# Antibody Fv variants against free methionine-R-sulfoxide reductase

The target was free methionine-R-sulfoxide reductase: MPNFKLINTQLAALLENETNLIANLANASALLNDSVDQLNWTGFYLYDPKENELVLGPFQGHPACMHIAMNKGVCGQSAAQRQALAVDDVTKFPGYISCDAAARSELVIPLIKDQQLLGVLDLDAPVEKRFDAKLQAGIQSFVDELIKHLD

The starting Fv, with each chain numbered sequentially, was: VH: QVQLQQSGPRLVRPSQTLSLTCAISGDSVTASLVMWSWIRQSPSRGLEWLGRTFYSQYWVNDYAVSVKSRITVNPDTSRNQFTLQLNSVTPEDTALYYCARELLIVGATVSTVLDYWGQGTLVTVSS VL: QSALTQPASVSGSPGQSITISCTGTSSDIRSGDFFNWYQQHPDKAPKVLLYEVSKRPSGVSSRFSGSKSGNTASLTISGLQAEDQADYHCSSVLNPVEIVFGGGTKLTVL

Co-folded model of the target and the binder:
């Protein structure tokens, strides 16, 4: 179990003097990917209100889909429902859209600030059932810290 | 030019393990956006995809449901090759076995295509 | 039974156009937006003709074209030539990770 108390302290220090969204998300994706084992893709999709879709943001891993429609795949459904979705086996998820061939389990957490959807954090693992309840809670605490630094 | 060269025994006894090797030249078994697959072909079943291995920050394997309990596909980075092991074979495993490169294409979704194939190895399972 | 259905055989005369169909029979195939086509001459490994329904690799003649309508992909060969006599295989993805092939179509050029 990663030490999220320490990780969140590191995140806060890393983002303290930076207001650029892309820079902060880039460093957040790198820190999370370094801190949590068995992640083969760690990154963000940003909500585009003009097109009403998710657009690829900063990430660690191989190239991925650049656009995800709302309500499509795990990311689009998490964004539309404004709820975290943990998928133990992507091959059994209704409406799954493959953007990462290595993904076996996935966690998506929406980034919501002041009742506005900013995007989602998306984590792919190459093993099934990677995101148990304790890890989900830890990653949610990371998102809660991250949101404090986003405008 | 990518080339895939297969090797391994052509006769295997029932209940034993079928083992084949695919040596890669002109590419790397750890290359980005490629996967390494085994396919077999028989008159009764046509082409059947068996499984793959690939590197995406971690080694990943996928196997066809029909053989998942008996198959292992392993990379060998030092020799730039990958292997097929199929356990507990029966005469129904008699087939022409191919290795292939599976190219990943990222667009609106991920798709793949088997763009380079080995020469094929006919494996007979009989006593 | 294969999740992809192809006719067992098709024939045509030189210069004609022929079409080979490939129909998904499982709801899991319907989520895939891509079909691939492979040509296989006797005693040879399959060779990719089309990927992502209609895209041709470098070196494949424009006589080969592909389309999709619903869960059915079609390979069209125009200006049929004797060298086109081969087996033709379609493929797609089942349960997003598993490649599946059709039963294959033997094309005879009369």
């Amino acid at each position: 179990m990663p030490n999220f108390k320490l990780i969140n302290t590191q995140l806060a220090a890393l983002l303290e003097n930076e207001t650029n969204l892309i820079a902060n998300l880039a460093n957040a994706s790198a820190l999370l990917n370094d801190s949590v084992d068995q992640l083969n893709w760690t990154g963000f999709y940003l909500y585009d209100p003009k097109e009403n879709e998710l657009v690829l943001g900063p990430f660690q891993g191989h190239p991925a889909c650049m656009h995800i429609a709302m309500n499509k795949g795990v990311c689009g459904q998490s964004a539309a429902q404004r709820q975290a979705l943990a998928v133990d086996d992507v091959t059994k998820f209704p409406g799954y859209i493959s953007c990462d061939a290595a993904a076996r389990s996935e966690l998506v957490i929406p980034l919501i600030k002041d009742q506005q959807l900013l995007g989602v954090l998306d984590l792919d693992a190459p093993v099934e059932k990677r995101f148990d309840a304790k890890l989900q809670a830890g990653i949610q605490s990371f998102v809660d810290e991250l949101i404090k630094h986003l405008d | 030019q990518v080339q895939l060269q297969q090797s391994g025994p052509r006769l295997v006894r029932p209940s034993q393990t079928l083992s084949l090797t695919c040596a890669i030249s002109g590419d790397s078994v750890t290359a980005s956006l490629v996967m390494w697959s085994w396919i077999r072909q028989s008159p009764s079943r046509g082409l059947e995809w068996l499984g793959r291995t690939f590197y995406s920050q971690y080694w990943v394997n996928d196997y066809a449901v029909s053989v998942k309990s008996r198959i292992t596909v392993n990379p060998d980075t030092s020799r730039n090759q990958f292997t097929l092991q199929l356990n507990s074979v029966t005469p129904e495993d008699t087939a022409l076995y191919y290795c292939a490169r599976e190219l990943l294409i990222v667009g609106a979704t991920v798709s793949t295509v088997l763009d380079y194939w080995g020469q094929g190895t006919l494996v007979t399972v009989s006593s | 039974q294969s999740a992809l259905t192809q006719p067992a055989s098709v024939s045509g005369s030189p210069g004609q156009s022929i079409t080979i169909s490939c129909t998904g029979t499982s709801s899991d195939i319907r989520s895939g937006d891509f079909f691939n086509w492979y040509q296989q001459h006797p005693d040879k490994a399959p060779k990719v003709l089309l990927y992502e329904v209609s895209k041709r690799p470098s070196g494949v003649s424009s006589r080969f074209s592909g389309s999709k309508s619903g869960n059915t992909a079609s390979l069209t060969i125009s200006g049929l030539q004797a060298e086109d006599q081969a087996d033709y295989h379609c493929s797609s993805v089942l349960n997003p990770v598993e490649i599946v092939f059709g039963g294959g179509t033997k094309l005879t050029v009369l």

All structures and changes in binding described here were predicted by computation, not measured.

## Heavy Met35Ile

The first design, heavy Met35Ile, ranked worse than the starting Fv, which remained the incumbent. The methionine, in CDR-H1, had only grazed target Ala101, and the variant could not be placed reliably on the target. So faint a contact explained little, although a β-branched isoleucine may have fitted the base of the loop less well than a flexible methionine.

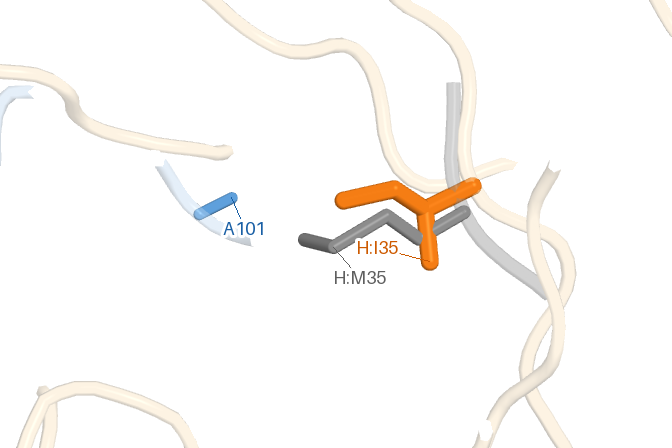
Heavy Met35Ile is shown near target Ala101, with the old side chain in gray, the new one in orange and the target in blue. Each close-up shows one of several predicted models, with close polar atoms joined by dashes; the text counts only contacts that most of the models share.

## Heavy Ser56Asn

Heavy Ser56Asn scored below the incumbent. This CDR-H2 serine lay just within reach of target Asn40, His62, Asp100 and Ala102. No dependable structure emerged for the asparagine design, but those surroundings suggested that there was little room for a larger polar group.

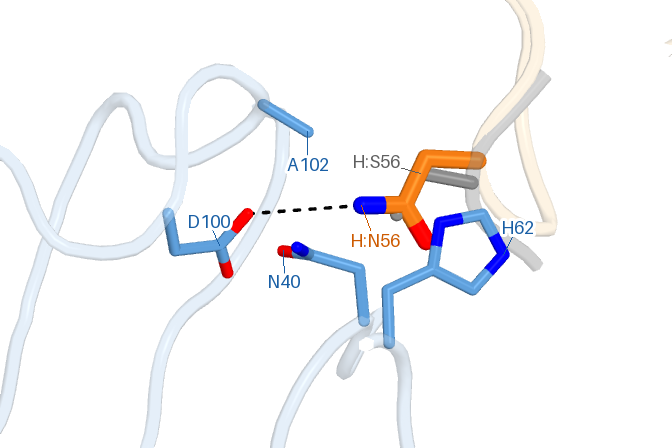
Heavy Ser56Asn is shown among target Asn40, His62, Asp100 and Ala102.

## Heavy Phe54Lys

The heavy Phe54Lys design was predicted to bind far worse. In CDR-H2, the phenylalanine ring had rested against target Ala101 and Ala102, whose methyl groups offered a small nonpolar surface. The lysine's position was uncertain. The swap probably removed a flat hydrophobic cover and brought a charge to a patch poorly equipped to accept it.

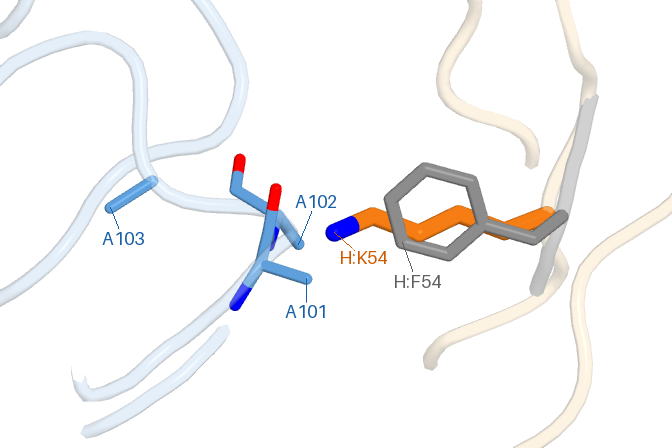
Heavy Phe54Lys is laid onto the earlier design's pose beside target Ala101, Ala102 and Ala103.

## Heavy Tyr58Arg

Heavy Tyr58Arg was predicted to destabilize the complex greatly. The CDR-H2 tyrosine had hydrogen-bonded to target Asp37 and the backbone of Gln38 while lying against Gln38, Leu39, Asn40 and Pro126. An arginine might seem a natural partner for the aspartate, yet this design gave no trustworthy binding geometry. A flexible cation apparently could not replace a rigid ring that combined packing with hydrogen bonding.

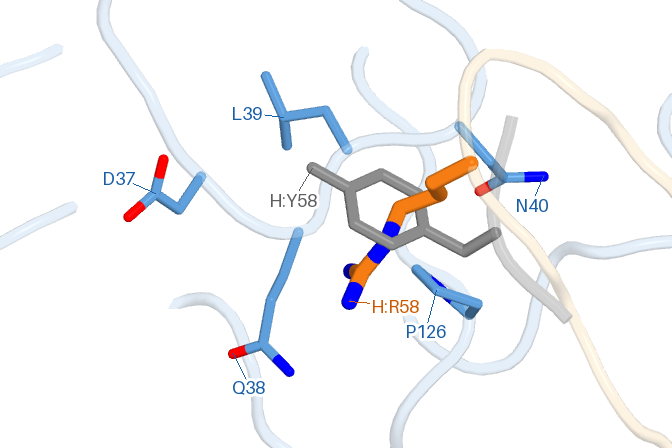
Heavy Tyr58Arg is shown with target Asp37, Gln38, Leu39, Asn40 and Pro126.

## Heavy Val106Ile

With heavy Val106Ile, the design ranked about level with the incumbent, and the swap was not kept. The CDR-H3 valine had touched target Pro63 and Ala64, whereas the isoleucine packed only against Ala64. The site seemed to tolerate a slightly longer branched side chain without rewarding it.

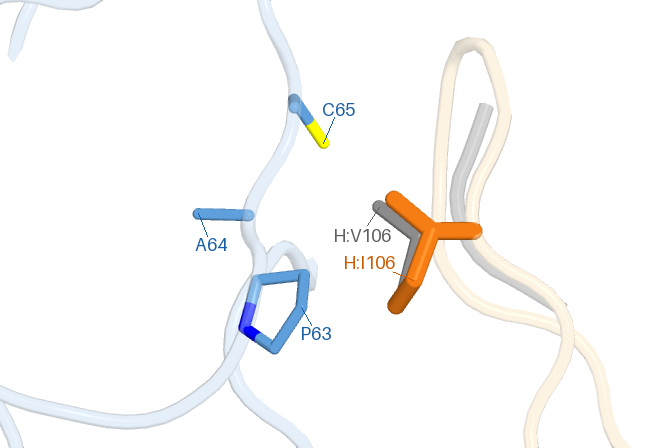
Heavy Val106Ile is shown beside target Pro63, Ala64 and Cys65.

## Heavy Gly107Trp

Heavy Gly107Trp made a far poorer predicted binder. The glycine, also in CDR-H3, had brushed target Cys65 and Met66, and the tryptophan design had no well-defined placement. Light contact need not mean free space: the indole may have crowded the interface, or the loop may have needed a backbone shape that glycine adopts most easily.

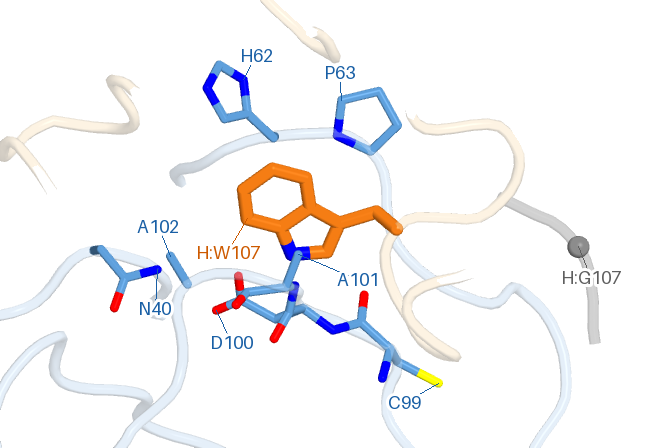
Heavy Gly107Trp is overlaid on the earlier design's pose near target Asn40, His62, Pro63 and Cys99 through Ala102.

## Heavy Val60Asp

The design carrying heavy Val60Asp scored far below the incumbent. This CDR-H2 valine had made a nonpolar contact with target Ala102. The variant's contacts could not be established, but a plausible cost was stripping water from a carboxylate next to a methyl group.

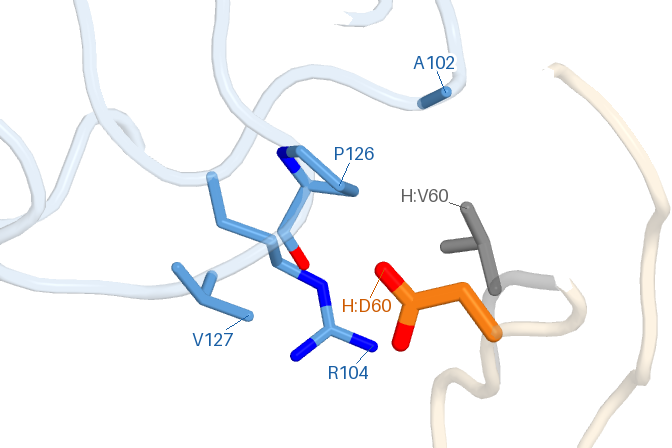
Heavy Val60Asp is laid onto the earlier design's pose with target Ala102, Arg104, Pro126 and Val127.

## Heavy Ser32Leu

Heavy Ser32Leu ranked far worse. The CDR-H1 serine had formed a hydrogen bond with target His62, which a leucine side chain cannot do. The new complex was too uncertain to interpret, so the missing hydroxyl and the added bulk both remained possible causes.

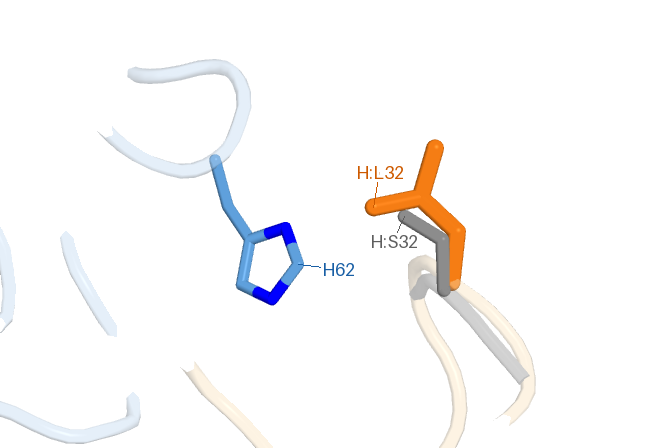
Heavy Ser32Leu is shown next to target His62.

## Heavy Gln57Lys

Heavy Gln57Lys was predicted to bind better, and this design became the incumbent. The CDR-H2 glutamine had leaned on target Asn40 and hydrogen-bonded to its backbone. The lysine instead bonded to target Asn33 and the backbone of Leu39. Elsewhere, the backbone hydrogen bond from heavy Tyr55 to target His62 disappeared.

Lysine carries a hydrogen-bond donor at the end of a long, flexible chain, which probably helped it reach these acceptors. Its partners were neutral, a reminder that a charged side chain can be useful without forming a salt bridge.

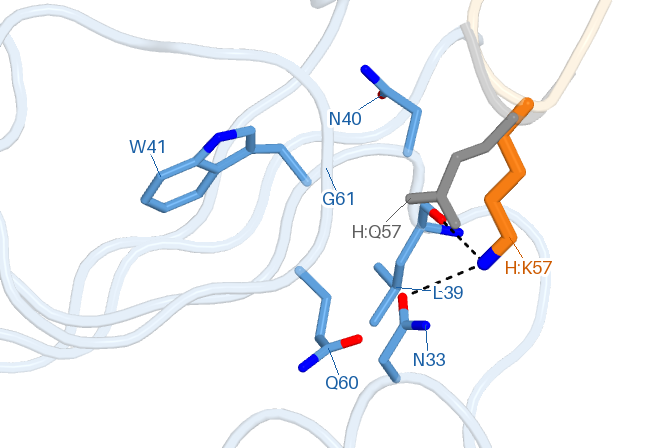
Heavy Gln57Lys is shown among target Asn33, Leu39, Asn40, Trp41, Gln60 and Gly61.

## Heavy Ala108Phe

Added to the new incumbent, heavy Ala108Phe was predicted to destabilize the complex severely. The CDR-H3 alanine had made only glancing contact with target Cys65, Ile97 and Cys99. Such nonpolar neighbors could look inviting for an aromatic ring, but the design yielded no reliable arrangement. As at heavy position 107, the loop seemed unable to accommodate so much bulk.

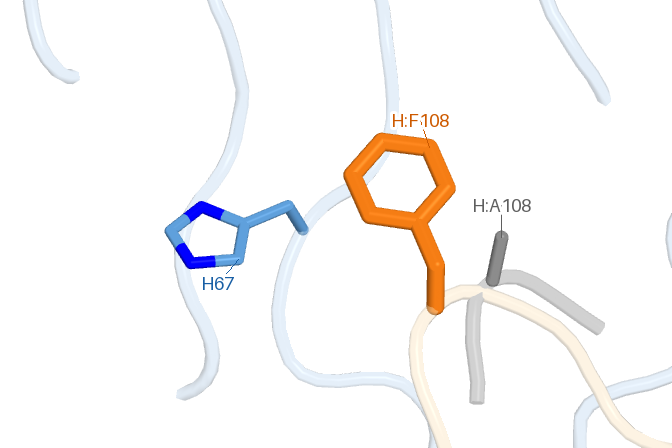
Heavy Ala108Phe is overlaid on the earlier design's pose near target His67.

## Heavy Val60Leu

Heavy Val60Leu scored far below the incumbent. The leucine kept the valine's contact with target Ala102 and also reached Pro126, while light Arg30 gained a hydrogen bond to the backbone of target Tyr96. However, heavy Ser32 lost its bond to target His62, heavy Leu104 its packing against target Ala101, and heavy Thr109 its bond to the backbone of target Ser98.

The longer side chain may have shifted the whole Fv on the target. Even a conservative swap that adds a local contact has to be judged across the entire interface.

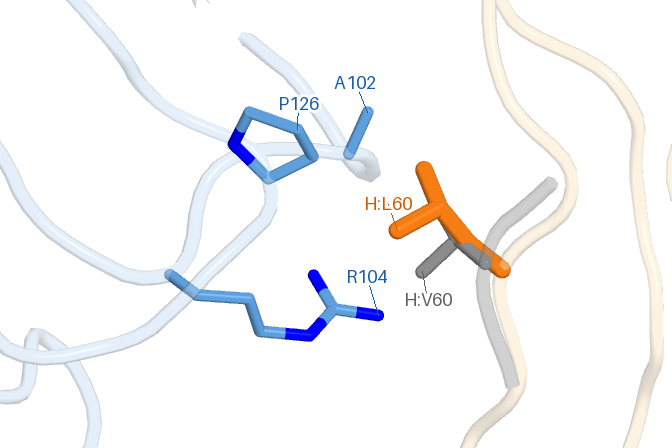
Heavy Val60Leu is shown with target Ala102, Arg104 and Pro126.

## Light Val97Arg

Light Val97Arg gave a far better predicted binder, which took over as the incumbent with heavy Lys57 retained. In the preceding incumbent, this CDR-L3 valine had scarcely reached target Arg104. The arginine packed against it, bringing like charges close together. Heavy Tyr55 regained its backbone bond to target His62, heavy Ser56 bonded to target Asn40, and heavy Lys57 added a bond to the backbone of target Asn33. Light Pro96 lost its packing against target Tyr96.

Charge alone would have argued against this swap. Arginines can, however, lie against one another, and heavy Asp62, a salt-bridge partner of target Arg104, may have eased the repulsion. The new bonds in CDR-H2 also suggested that the Fv sat better as a whole.

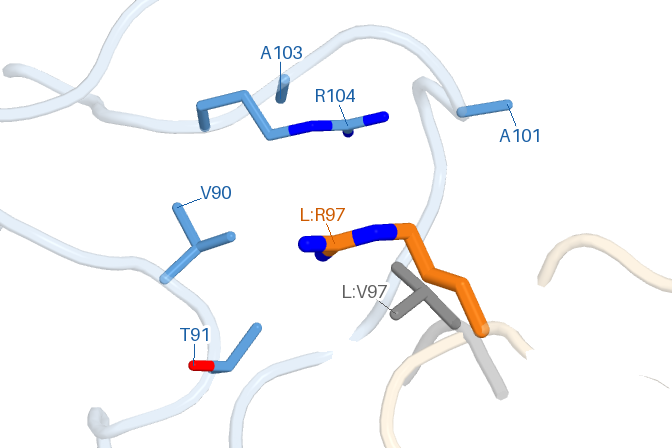
Light Val97Arg is shown with target Val90, Thr91, Ala101, Ala103 and Arg104.

## Heavy Tyr58Arg/Val60Thr

The paired swaps heavy Tyr58Arg/Val60Thr ranked far worse. In the incumbent, the tyrosine bonded to target Asp37 and the Gln38 backbone and packed against Gln38 and Pro126, while the valine met target Ala102. Neither replacement could be located with confidence. Tyr58Arg had already fared badly alone and might have sufficed to explain the result, so the threonine's own effect remained unknown.

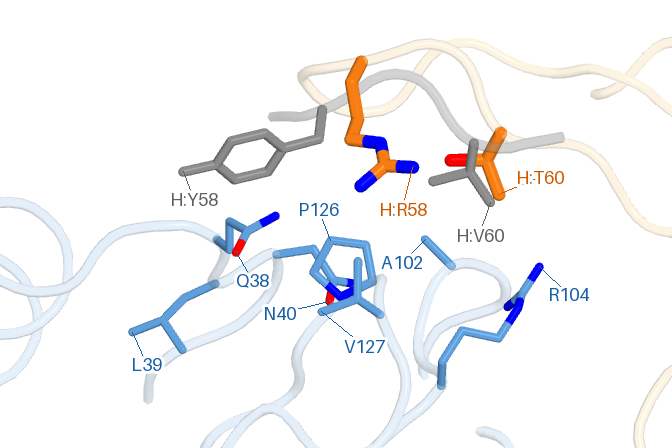
Heavy Tyr58Arg/Val60Thr is shown with target Gln38, Leu39, Asn40, Ala102, Arg104, Pro126 and Val127.

## Heavy Ala31Gly/Leu104Ile

Heavy Ala31Gly/Leu104Ile scored above the incumbent, and both swaps were carried forward. Position 31, in CDR-H1, made no consistent target contact as either alanine or glycine. In CDR-H3, Leu104 had packed against target Ala101, which the isoleucine only skimmed, and heavy Val60 lost its packing against target Ala102.

These contacts did not explain the gain. A change in loop shape was conceivable, but neither swap was tested alone and neither could be given the credit.

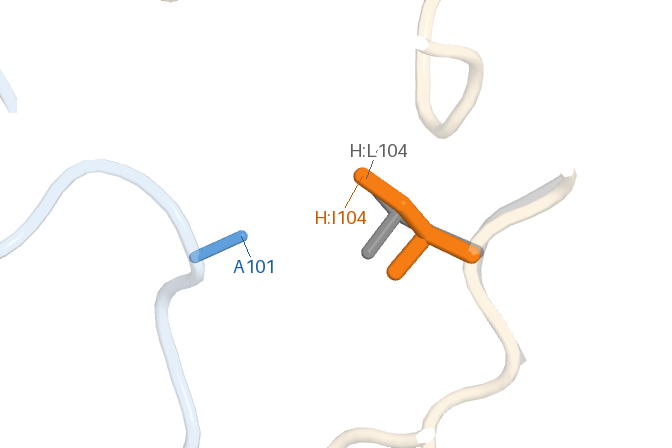
Heavy Leu104Ile is shown beside target Ala101.

## Heavy Tyr55Ile/Thr109Asp

The heavy Tyr55Ile/Thr109Asp design was predicted to bind far worse than the updated incumbent. In CDR-H2, the backbone hydrogen bond from Tyr55 to target His62 gave way to a marginal contact. In CDR-H3, the aspartate preserved the threonine's bond to the backbone of target Ser98, but heavy Val106 no longer packed against target Cys65. The isoleucine may have disturbed its loop's backbone, or the new charge may have been costly to bury, and the pairing left these possibilities unresolved.

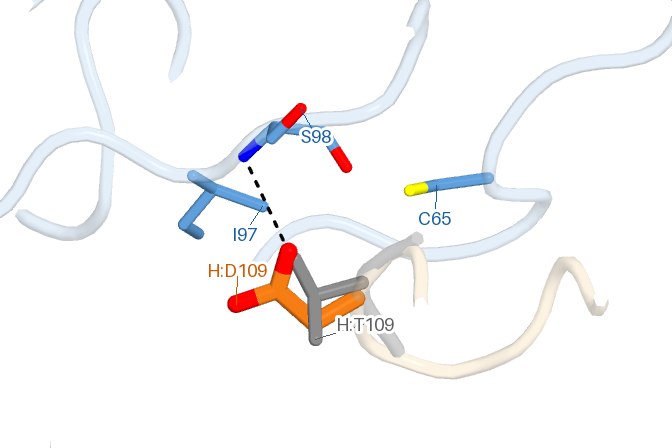
Heavy Thr109Asp is shown with target Cys65, Ile97 and Ser98.

## Heavy Val110Thr

Heavy Val110Thr scored about the same as the incumbent and was not adopted. Like the CDR-H3 valine, the threonine made a backbone-to-backbone hydrogen bond with target Ser98 and packed against Ser98 and Cys99. It also formed new bonds to the side chain and backbone of Ser98. These may merely have repaid the cost of taking its hydroxyl out of water, while its similar shape preserved the fit.

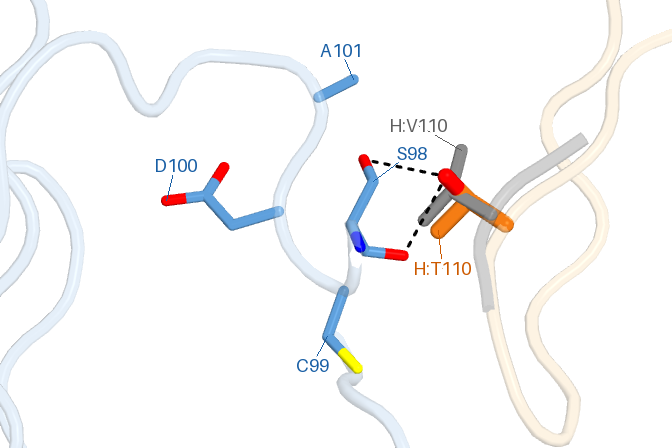
Heavy Val110Thr is shown alongside target Ser98, Cys99, Asp100 and Ala101.

## Heavy Ala31Gly/Gln57Lys/Leu104Ile with light Val97Arg

The best design overall combined heavy Ala31Gly/Gln57Lys/Leu104Ile with light Val97Arg. It ranked far better than the starting Fv, and its interface was modelled with confidence.

Its sequence was: VH: QVQLQQSGPRLVRPSQTLSLTCAISGDSVTGSLVMWSWIRQSPSRGLEWLGRTFYSKYWVNDYAVSVKSRITVNPDTSRNQFTLQLNSVTPEDTALYYCARELIIVGATVSTVLDYWGQGTLVTVSS VL: QSALTQPASVSGSPGQSITISCTGTSSDIRSGDFFNWYQQHPDKAPKVLLYEVSKRPSGVSSRFSGSKSGNTASLTISGLQAEDQADYHCSSVLNPREIVFGGGTKLTVL

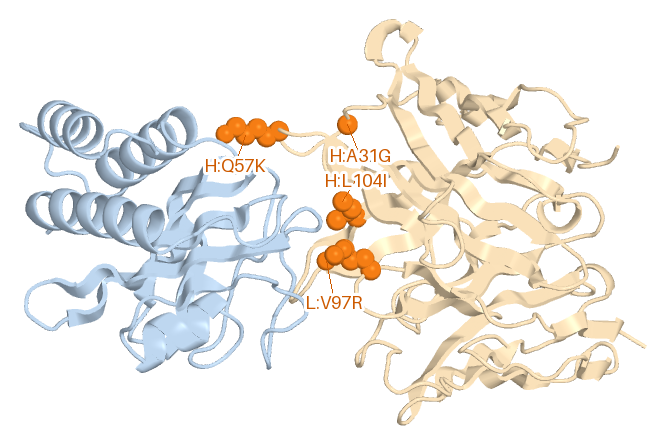
The whole final complex is shown with the target in pale blue, the binder in pale orange and the side chains that differ from the start as orange spheres.

## What the predictions favored

Much of the modelled interface rested on CDR-H2. The predictions favored aromatic rings at heavy positions 54 and 58, with phenylalanine covering target Ala101 and Ala102 and tyrosine meeting target Gln38 and Pro126. They also favored a long donor, lysine, at heavy 57 to reach target Asn33 and the Leu39 backbone, and small serines at heavy 32 and 56 to bond with target His62 and Asn40.

In CDR-H3, compact side chains suited the target's loops. Valine or isoleucine served at heavy 106 against target Ala64, and valine or threonine at heavy 110, which joined heavy Thr109 in bonding to the backbone of target Ser98. Target Arg104 was best engaged by a salt bridge from framework residue heavy Asp62 together with packing from an arginine at light 97.

The predictions disfavored replacing the rings at heavy 54 and 58 with cations, enlarging the serines at heavy 32 and 56, and putting bulky aromatics at heavy 107 or 108. They preferred valine to aspartate or leucine at heavy 60 and methionine to isoleucine at heavy 35, and they argued against heavy Tyr55Ile/Thr109Asp as a pair.